Designing a minibinder against a GIY-YIG domain-containing protein

The chemical problem at this site is an exposed beta strand whose backbone can hydrogen bond to water as readily as to a binder, and whose side chains mix charged, polar and hydrophobic groups. The target is a GIY-YIG domain-containing protein, and the binder has 90 residues. Nothing here comes from an assay; structures and binding effects alike are predictions.

Target sequence: MTAETHHLEFDGYWREPNVGGIPAQSGIYCVYACRHNVNEKTVSLKRLIYIGESENVHERIAGHEKWPVWRRYLEAGQELSFSFAPITNSRVRVEAACIYEHKPPANTEYVDNFPYDTTTVITSGRNALLKGRFTAYPTGNSRVGYGLLSR

Starting binder: NEANREAVRAIIAAVEALAPDPRFNIVGFQYYGSDSSEDGSDDGYIIEYRDPDGEIYLLFIDVDASEAEAFRLLDRHLPRLARAVRRLLR

A model of the two together, with the target as the first chain:
């Protein structure tokens, strides 16, 4: 019902072998395609694949449940890596705003529809491939300004 | 190897102190550990930096890397930072 502004400070990145270190906290997480150069000891972040939320992001990621879905978006020689931003209030609303704005290829909900009031998100920290500030506006029947709410 | 871990910890502390200087292009850093690792051999530090093309790279340094190996990686990928780290650790 009301416009909200939320700050997401991302931490990360965790590579696949290191997901045990992801905090067991409520928050938003991002899934990236990355390339690990073992000889150079570097990882480059190539693509934002998916944005999700959980009351326990550690369990969500380390449980491997969605990994088969995410792996479909990897090119040869790439692997997954992860970032995490803590949030408890309005977690689903903020996740939806992130998905609506960035449209990661593995997301299916909220990509074309944002069913919440105006939501501004400010991202900082390990926020590769995310916009630093963006606003998602309600779609469909949640808009007011045509003089008559639709039914 | 405790001597290696102490040297790497000192190097990472120096990187942490230098990171605010924008000429080093350090975006951030993280310690990571694997709860699944029985011996801790996968533990390390991540230095996040941006190359001249703007691409994000994560440089990994094992917690038990030798001082020589840690500096080899810094010299290779972040040579200005490596020189500054050596000065701080003198």
């Amino acid at each position: 019902m009301t416009a909200e502004t939320h700050h997401l400070e991302f931490d990360g990145y965790w590579r696949e072998p290191n997901v045990g270190g992801i905090p067991a906290q409520s928050g938003i997480y991002c899934v990236y395609a990355c390339r690990h150069n073992v000889n150079e000891k570097t990882v480059s972040l190539k693509r934002l694949i998916y944005i999700g939320e959980s009351e326990n992001v550690h369990e969500r990621i380390a449980g491997h449940e969605k990994w088969p879905v995410w792996r479909r978006y990897l090119e040869a020689g790439q692997e997954l890596s992860f970032s995490f931003a803590p949030i408890t209030n309005s977690r689903v609303r903020v996740e939806a705003a992130c998905i609506y704005e960035h449209k990661p290829p593995a997301n299916t909900e909220y990509v074309d529809n944002f069913p919440y009031d105006t939501t501004t998100v400010i991202t900082s920290g390990r926020n590769a491939l995310l916009k630093g500030r963006f606003t998602a506006y309600p779609t469909g029947n949640s808009r007011v300004g045509y003089g008559l709410l639709s039914r | 190897n405790e001597a290696n871990r102490e040297a790497v910890r000192a190097i990472i502390a120096a990187v942490e102190a230098l990171a605010p200087d924008p000429r080093f292009n350090i975006v951030g850093f993280q310690y990571y550990g694997s709860d699944s690792s029985e011996d801790g051999s996968d533990d390390g530090y991540i230095i996040e930096y941006r190359d001249p093309d703007g691409e994000i790279y994560l440089l990994f340094i094992d917690v038990d890397a030798s001082e020589a190996e840690a500096f080899r990686l810094l010299d290779r990928h972040l040579p200005r930072l490596a020189r500054a780290v050596r000065r701080l650790l003198r």

The binder's third strand pairs with the backbone of target Lys41, Val43 and Leu45, while its second helix meets target Glu40, Lys41 and Thr42. Every edit is to the binder, and each step is compared with the parent sequence, meaning the best design so far.

Step 1 is Y57V, on the third strand, where Tyr57 rests against target Ser44. Predicted binding goes up sharply, and this becomes the parent sequence. Val57 touches target Thr42 instead, and binder Ile56 loses its packing against target Leu45. Beta-branched valine favors strand geometry and may fit better than a bulky ring.

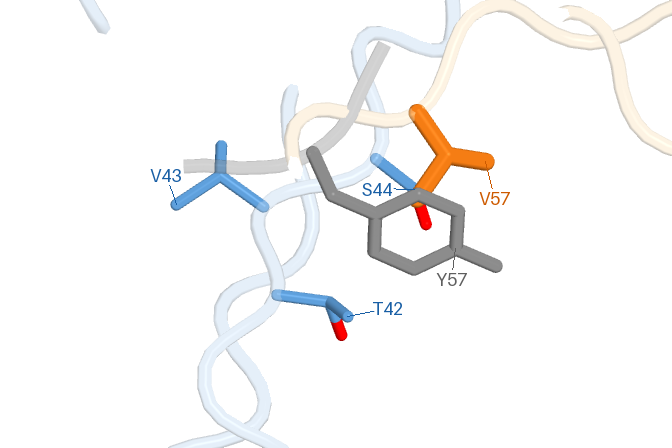
Y57V beside target Thr42, Val43 and Ser44, with the old side chain gray, the new one orange and target residues blue. Here and below, any dashes link polar atoms that lie close in one sampled model; the text goes by what most predictions agree on, which may be fewer bonds.

Step 2 is Y31R+V57L+D62P. Tyr31, on the first strand, has no lasting target contact, Val57 touches target Thr42, and Asp62 forms a salt bridge with target Lys41. The binder is predicted to show a large loss in affinity, and no reliable complex emerges. Proline removes a charge and could distort the third strand, though the edits are not separated.

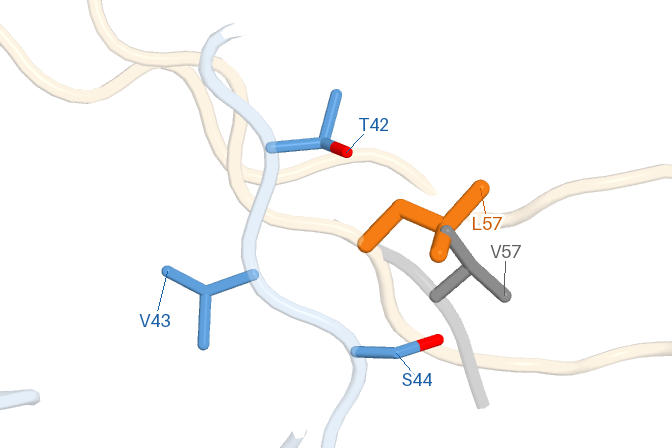
V57L with target Thr42, Val43 and Ser44.

Step 3 is Y32D+L58A+F60Y. Tyr32 lies against target Arg126, Leu58 against target Tyr13 and Leu45, and Phe60 pairs with the backbone of target Lys41. This variant is expected to be less able to bind. The binder shifts, keeping the backbone bonds at 58 and 60, and Tyr60 gains packing against target Lys41 and Val43. However, Asp32 has no steady partner, Ala58 misses target Leu45, and binder Asp62 loses its salt bridge. Those losses probably outweigh the gains.

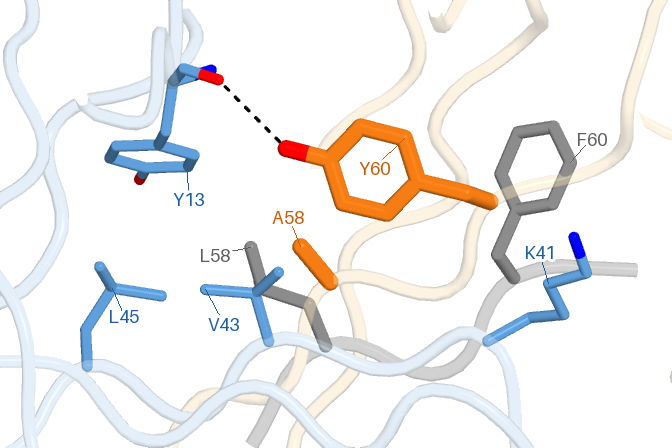
L58A+F60Y with target Tyr13, Lys41, Val43 and Leu45.

Step 4 is L73V, on the second helix, where Leu73 leans on target Lys41. The modelled interaction is much weaker than that of the parent sequence. Val73 only grazes the lysine, suggesting that it is too short to cover that side chain's hydrocarbon stem. Valine also suits helices less well.

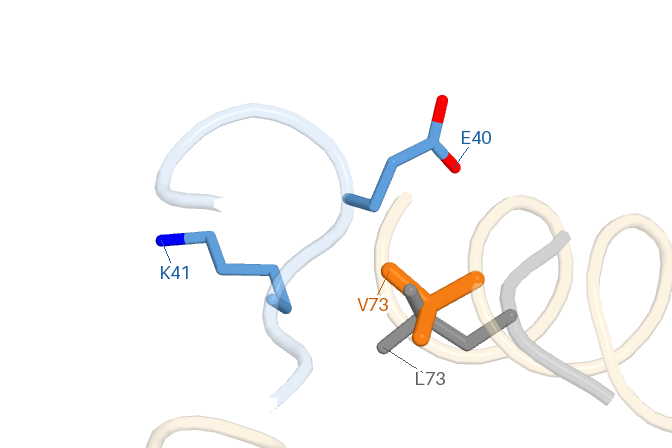
L73V near target Glu40 and Lys41.

Step 5, V57H+L73R, replaces the residues touching target Thr42 and Lys41, respectively. Computed binding drops steeply, and the binder cannot be placed with confidence. Arginine may repel that lysine, but the histidine could also be responsible.

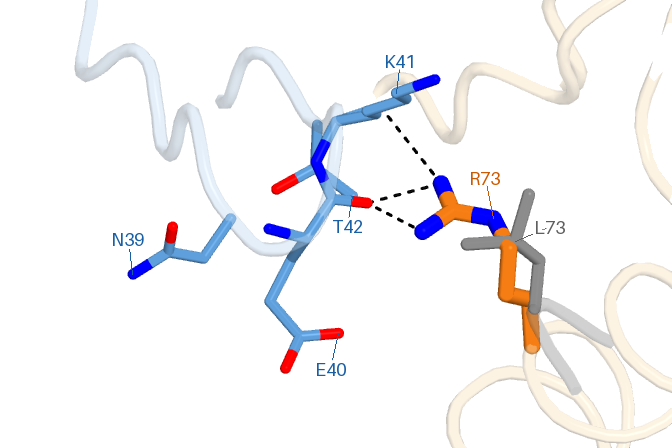
L73R with target Asn39, Glu40, Lys41 and Thr42.

Step 6 is L73Y, again replacing the leucine against target Lys41. The binder shows predicted parity in affinity with the parent sequence, which is retained. Tyr73 touches target Glu40 and Lys41, and binder Ile56 picks up target Leu45 and Ala128. An uncharged side chain with enough reach seems sufficient at 73.

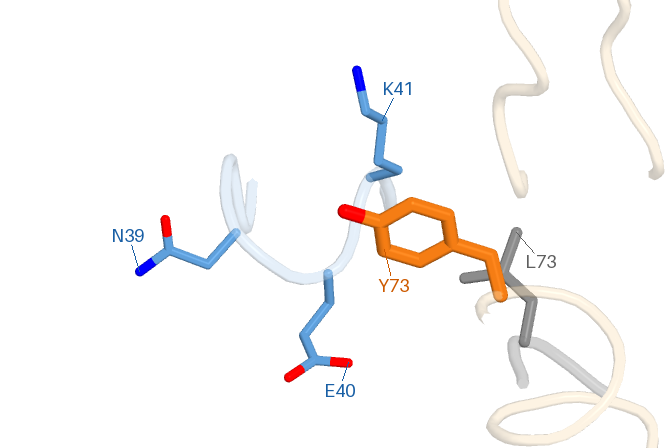
L73Y with target Asn39, Glu40 and Lys41.

Step 7 is V57S+L58Q+R76K. Val57 and Leu58 together cover target Thr42, Tyr13 and Leu45, while Arg76, on the second helix, pairs with target Glu40. The variant is predicted to be far less able to bind and has no dependable bound structure. Making two neighboring strand residues polar plausibly costs hydrophobic packing.

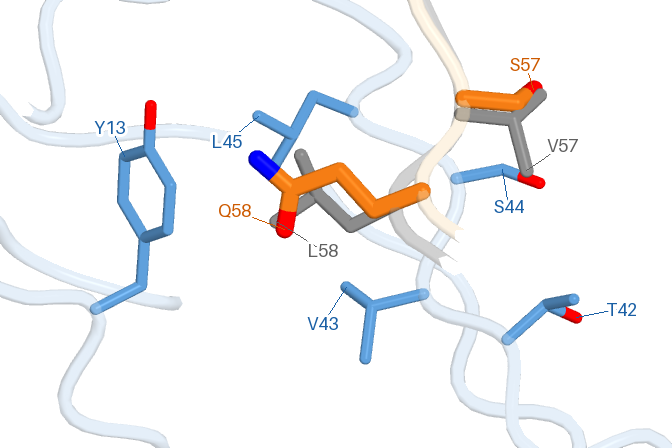
V57S+L58Q laid onto the earlier design's pose, with target Tyr13, Thr42, Val43, Ser44 and Leu45.

Step 8 is V57M+L73E, changing the valine against target Thr42 and the leucine against target Lys41. The computed interaction is far weaker, with no trustworthy contacts to inspect. Glutamate might seem a natural partner for lysine, but any attraction apparently fails to offset replacing the two hydrophobic residues.

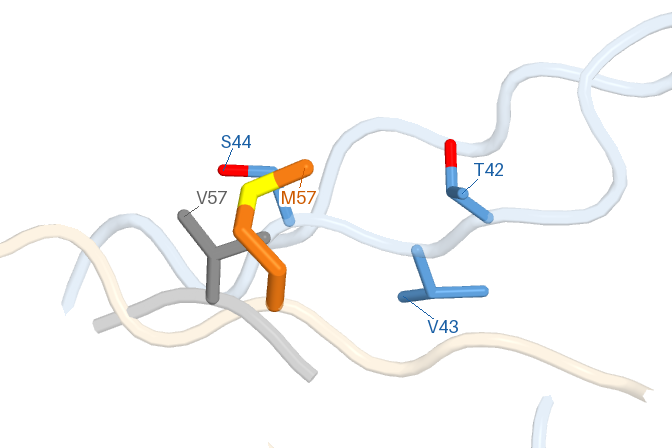
V57M with target Thr42, Val43 and Ser44.

Step 9 is R76G, removing an arginine that both rests against target Glu40 and forms a salt bridge with it. Predicted binding stays roughly put, and the edit is not kept. Gly76 makes no lasting contact, while binder Phe60 gains one with target Lys41. The bridge may be worth little because water competes for both charges.

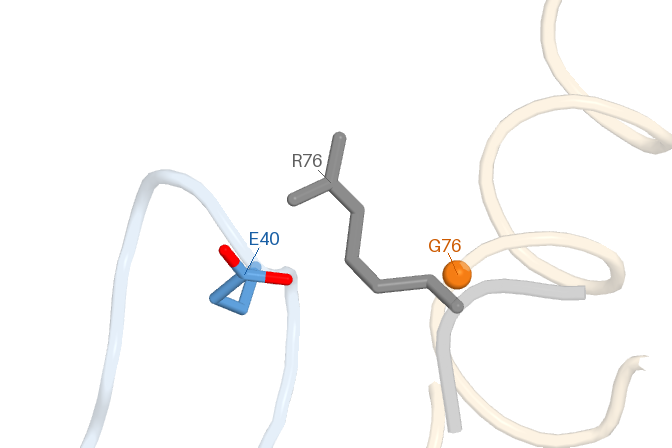
R76G beside target Glu40.

Step 10 is E55D+L58G+D62M, all on the third strand. Glu55 and Asp62 pair with target Lys46 and Lys41, and Leu58 covers target Tyr13 and Leu45. The binder is expected to show a large loss in affinity, and its placement is uncertain. Glycine probably loosens the strand and removes packing, while the other edits may disturb both salt bridges.

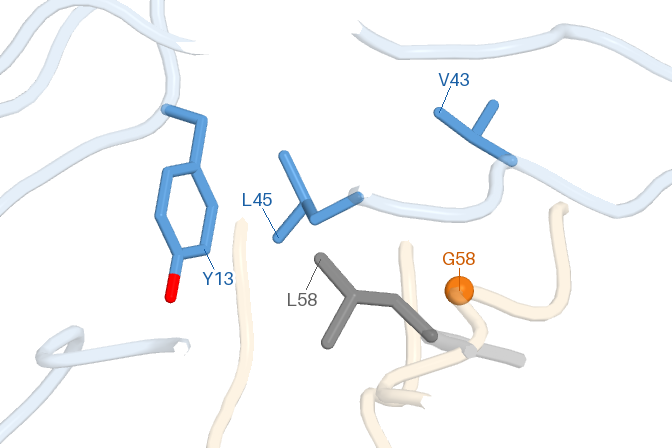
L58G with target Tyr13, Val43 and Leu45.

Step 11 is Q30T+L59F. Gln30, on the first strand, hydrogen bonds to target Arg126 and the backbone of target Gly125, and Leu59 touches target Lys41. The edits are predicted to leave the binder much less able to bind, without a convincing docked arrangement. Threonine may fall short of the target loop, or phenylalanine may crowd the lysine.

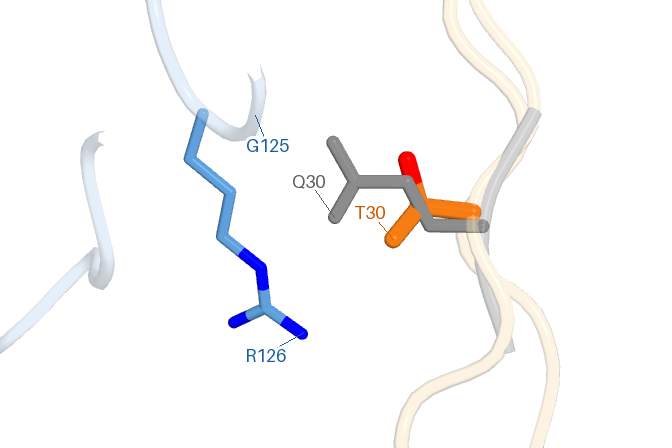
Q30T laid onto the earlier design's pose, with target Gly125 and Arg126.

Step 12 is F60V, where Phe60 meets target Lys41 through a backbone hydrogen bond. The modelled interaction about matches that of the parent sequence, which stays unchanged. Val60 keeps the bond, and binder Ile56 gains contact with target Leu45 and Ala128. The ring appears dispensable.

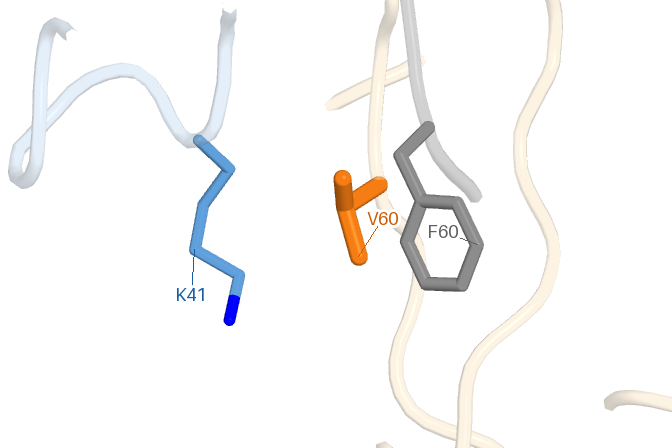
F60V beside target Lys41.

Step 13 is V27L+G44E, on the first and second strands, where neither old residue steadily touches the target. Predicted binding rises greatly, and both edits enter the parent sequence. Leu27 still has no partner, but Glu44 forms a salt bridge with target Lys41. Binder Gln30 and Tyr32 also gain hydrogen bonds to the target's Gly12 backbone and Asn18, respectively. The charge may help, as may replacing a flexible glycine in a strand, but neither edit is tested alone.

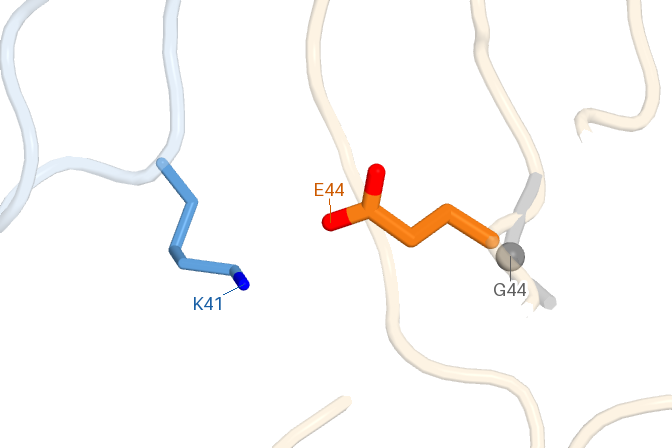
G44E near target Lys41, with the old binder laid onto the new pose.

Step 14 is E48G+L58V+L59Q. Glu48, on the second strand, hydrogen bonds to target Tyr13 and pairs with target Arg126. Leu58 now touches target Tyr13 and Val43, and Leu59 touches target Lys41. The binder shows a large computed loss in affinity, with no well-defined complex. Lost polar contacts and poorer packing could both contribute.

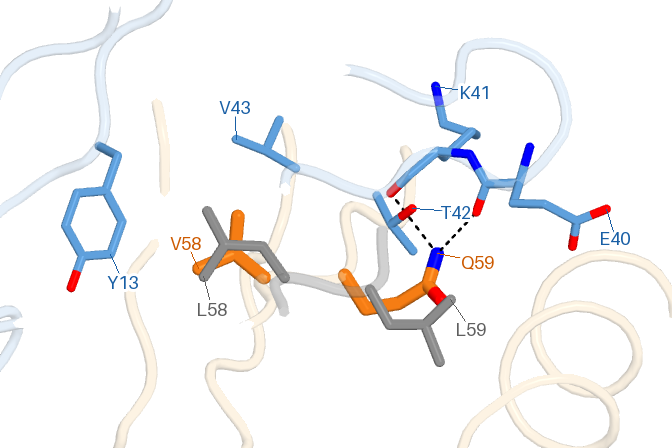
L58V+L59Q with target Tyr13, Glu40, Lys41, Thr42 and Val43.

Step 15 is F29V+Y32V+F60V. Phe29 grazes target Arg126, Tyr32 hydrogen bonds to target Asn18, and Phe60 now rests against target Lys41 and Val43. The variant is expected to be better able to bind, and all three edits are kept. Val29 still only brushes the arginine, Val32 settles against target Tyr13 and Trp14, and Val60 keeps just its backbone bond. Binder Glu44 switches to target Arg15, and binder Leu27 and Asp35 reach target Arg126 and Gly20, while binder Gln30 and Leu59 release target Gly12 and Lys41. Since F60V alone is about neutral in an earlier background, the packing at 32 is a plausible but unproven cause.

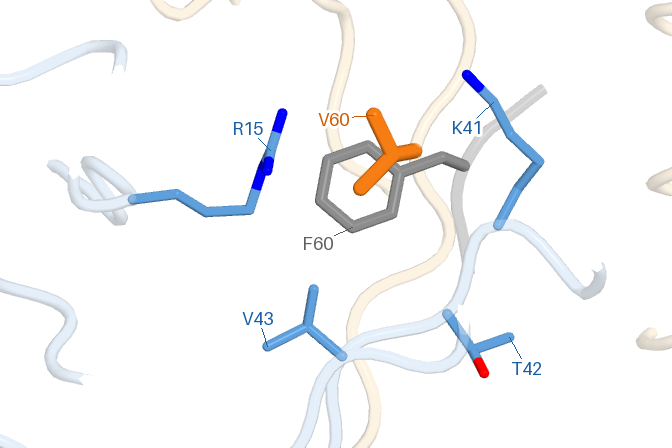
F60V with target Arg15, Lys41, Thr42 and Val43.

The best design overall carries V27L+F29V+Y32V+G44E+Y57V+F60V and is predicted to bind far better than the start.

Final binder: NEANREAVRAIIAAVEALAPDPRFNILGVQYVGSDSSEDGSDDEYIIEYRDPDGEIVLLVIDVDASEAEAFRLLDRHLPRLARAVRRLLR

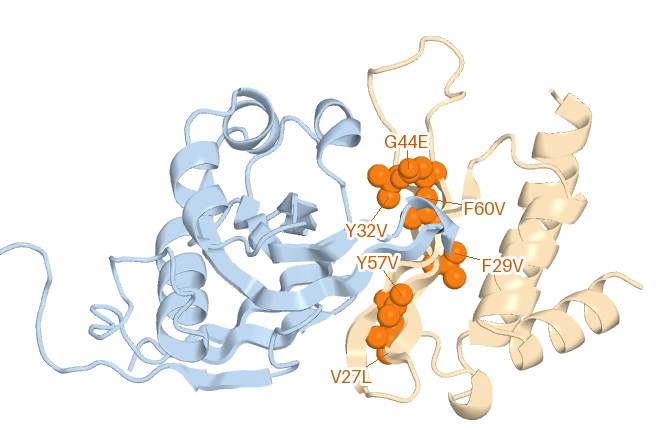
The final complex, with the target pale blue, the binder pale orange and side chains that differ from the start as orange spheres.

The predictions favor a binder whose residues 56, 58 and 60 pair with the backbone of target Leu45, Val43 and Lys41. Along that strand they prefer valine at 57 against target Thr42 and leucine at 58 against target Tyr13, Val43 and Leu45, while 60 accepts valine or phenylalanine. Binder position 73 wants an uncharged side chain that reaches target Lys41, such as leucine or tyrosine, whereas the salt bridge from 76 looks optional.

With less certainty, because the edits come in groups, they favor valine at binder position 32 beside target Tyr13 and Trp14, glutamine at 30, leucine at 59, and acidic residues at 44, 48, 55 and 62 facing target Arg15, Arg126, Lys46 and Lys41. They argue against valine at 73 and, on grouped evidence, against a charge there, small or polar replacements at 58, and glycine or proline in the pairing strand.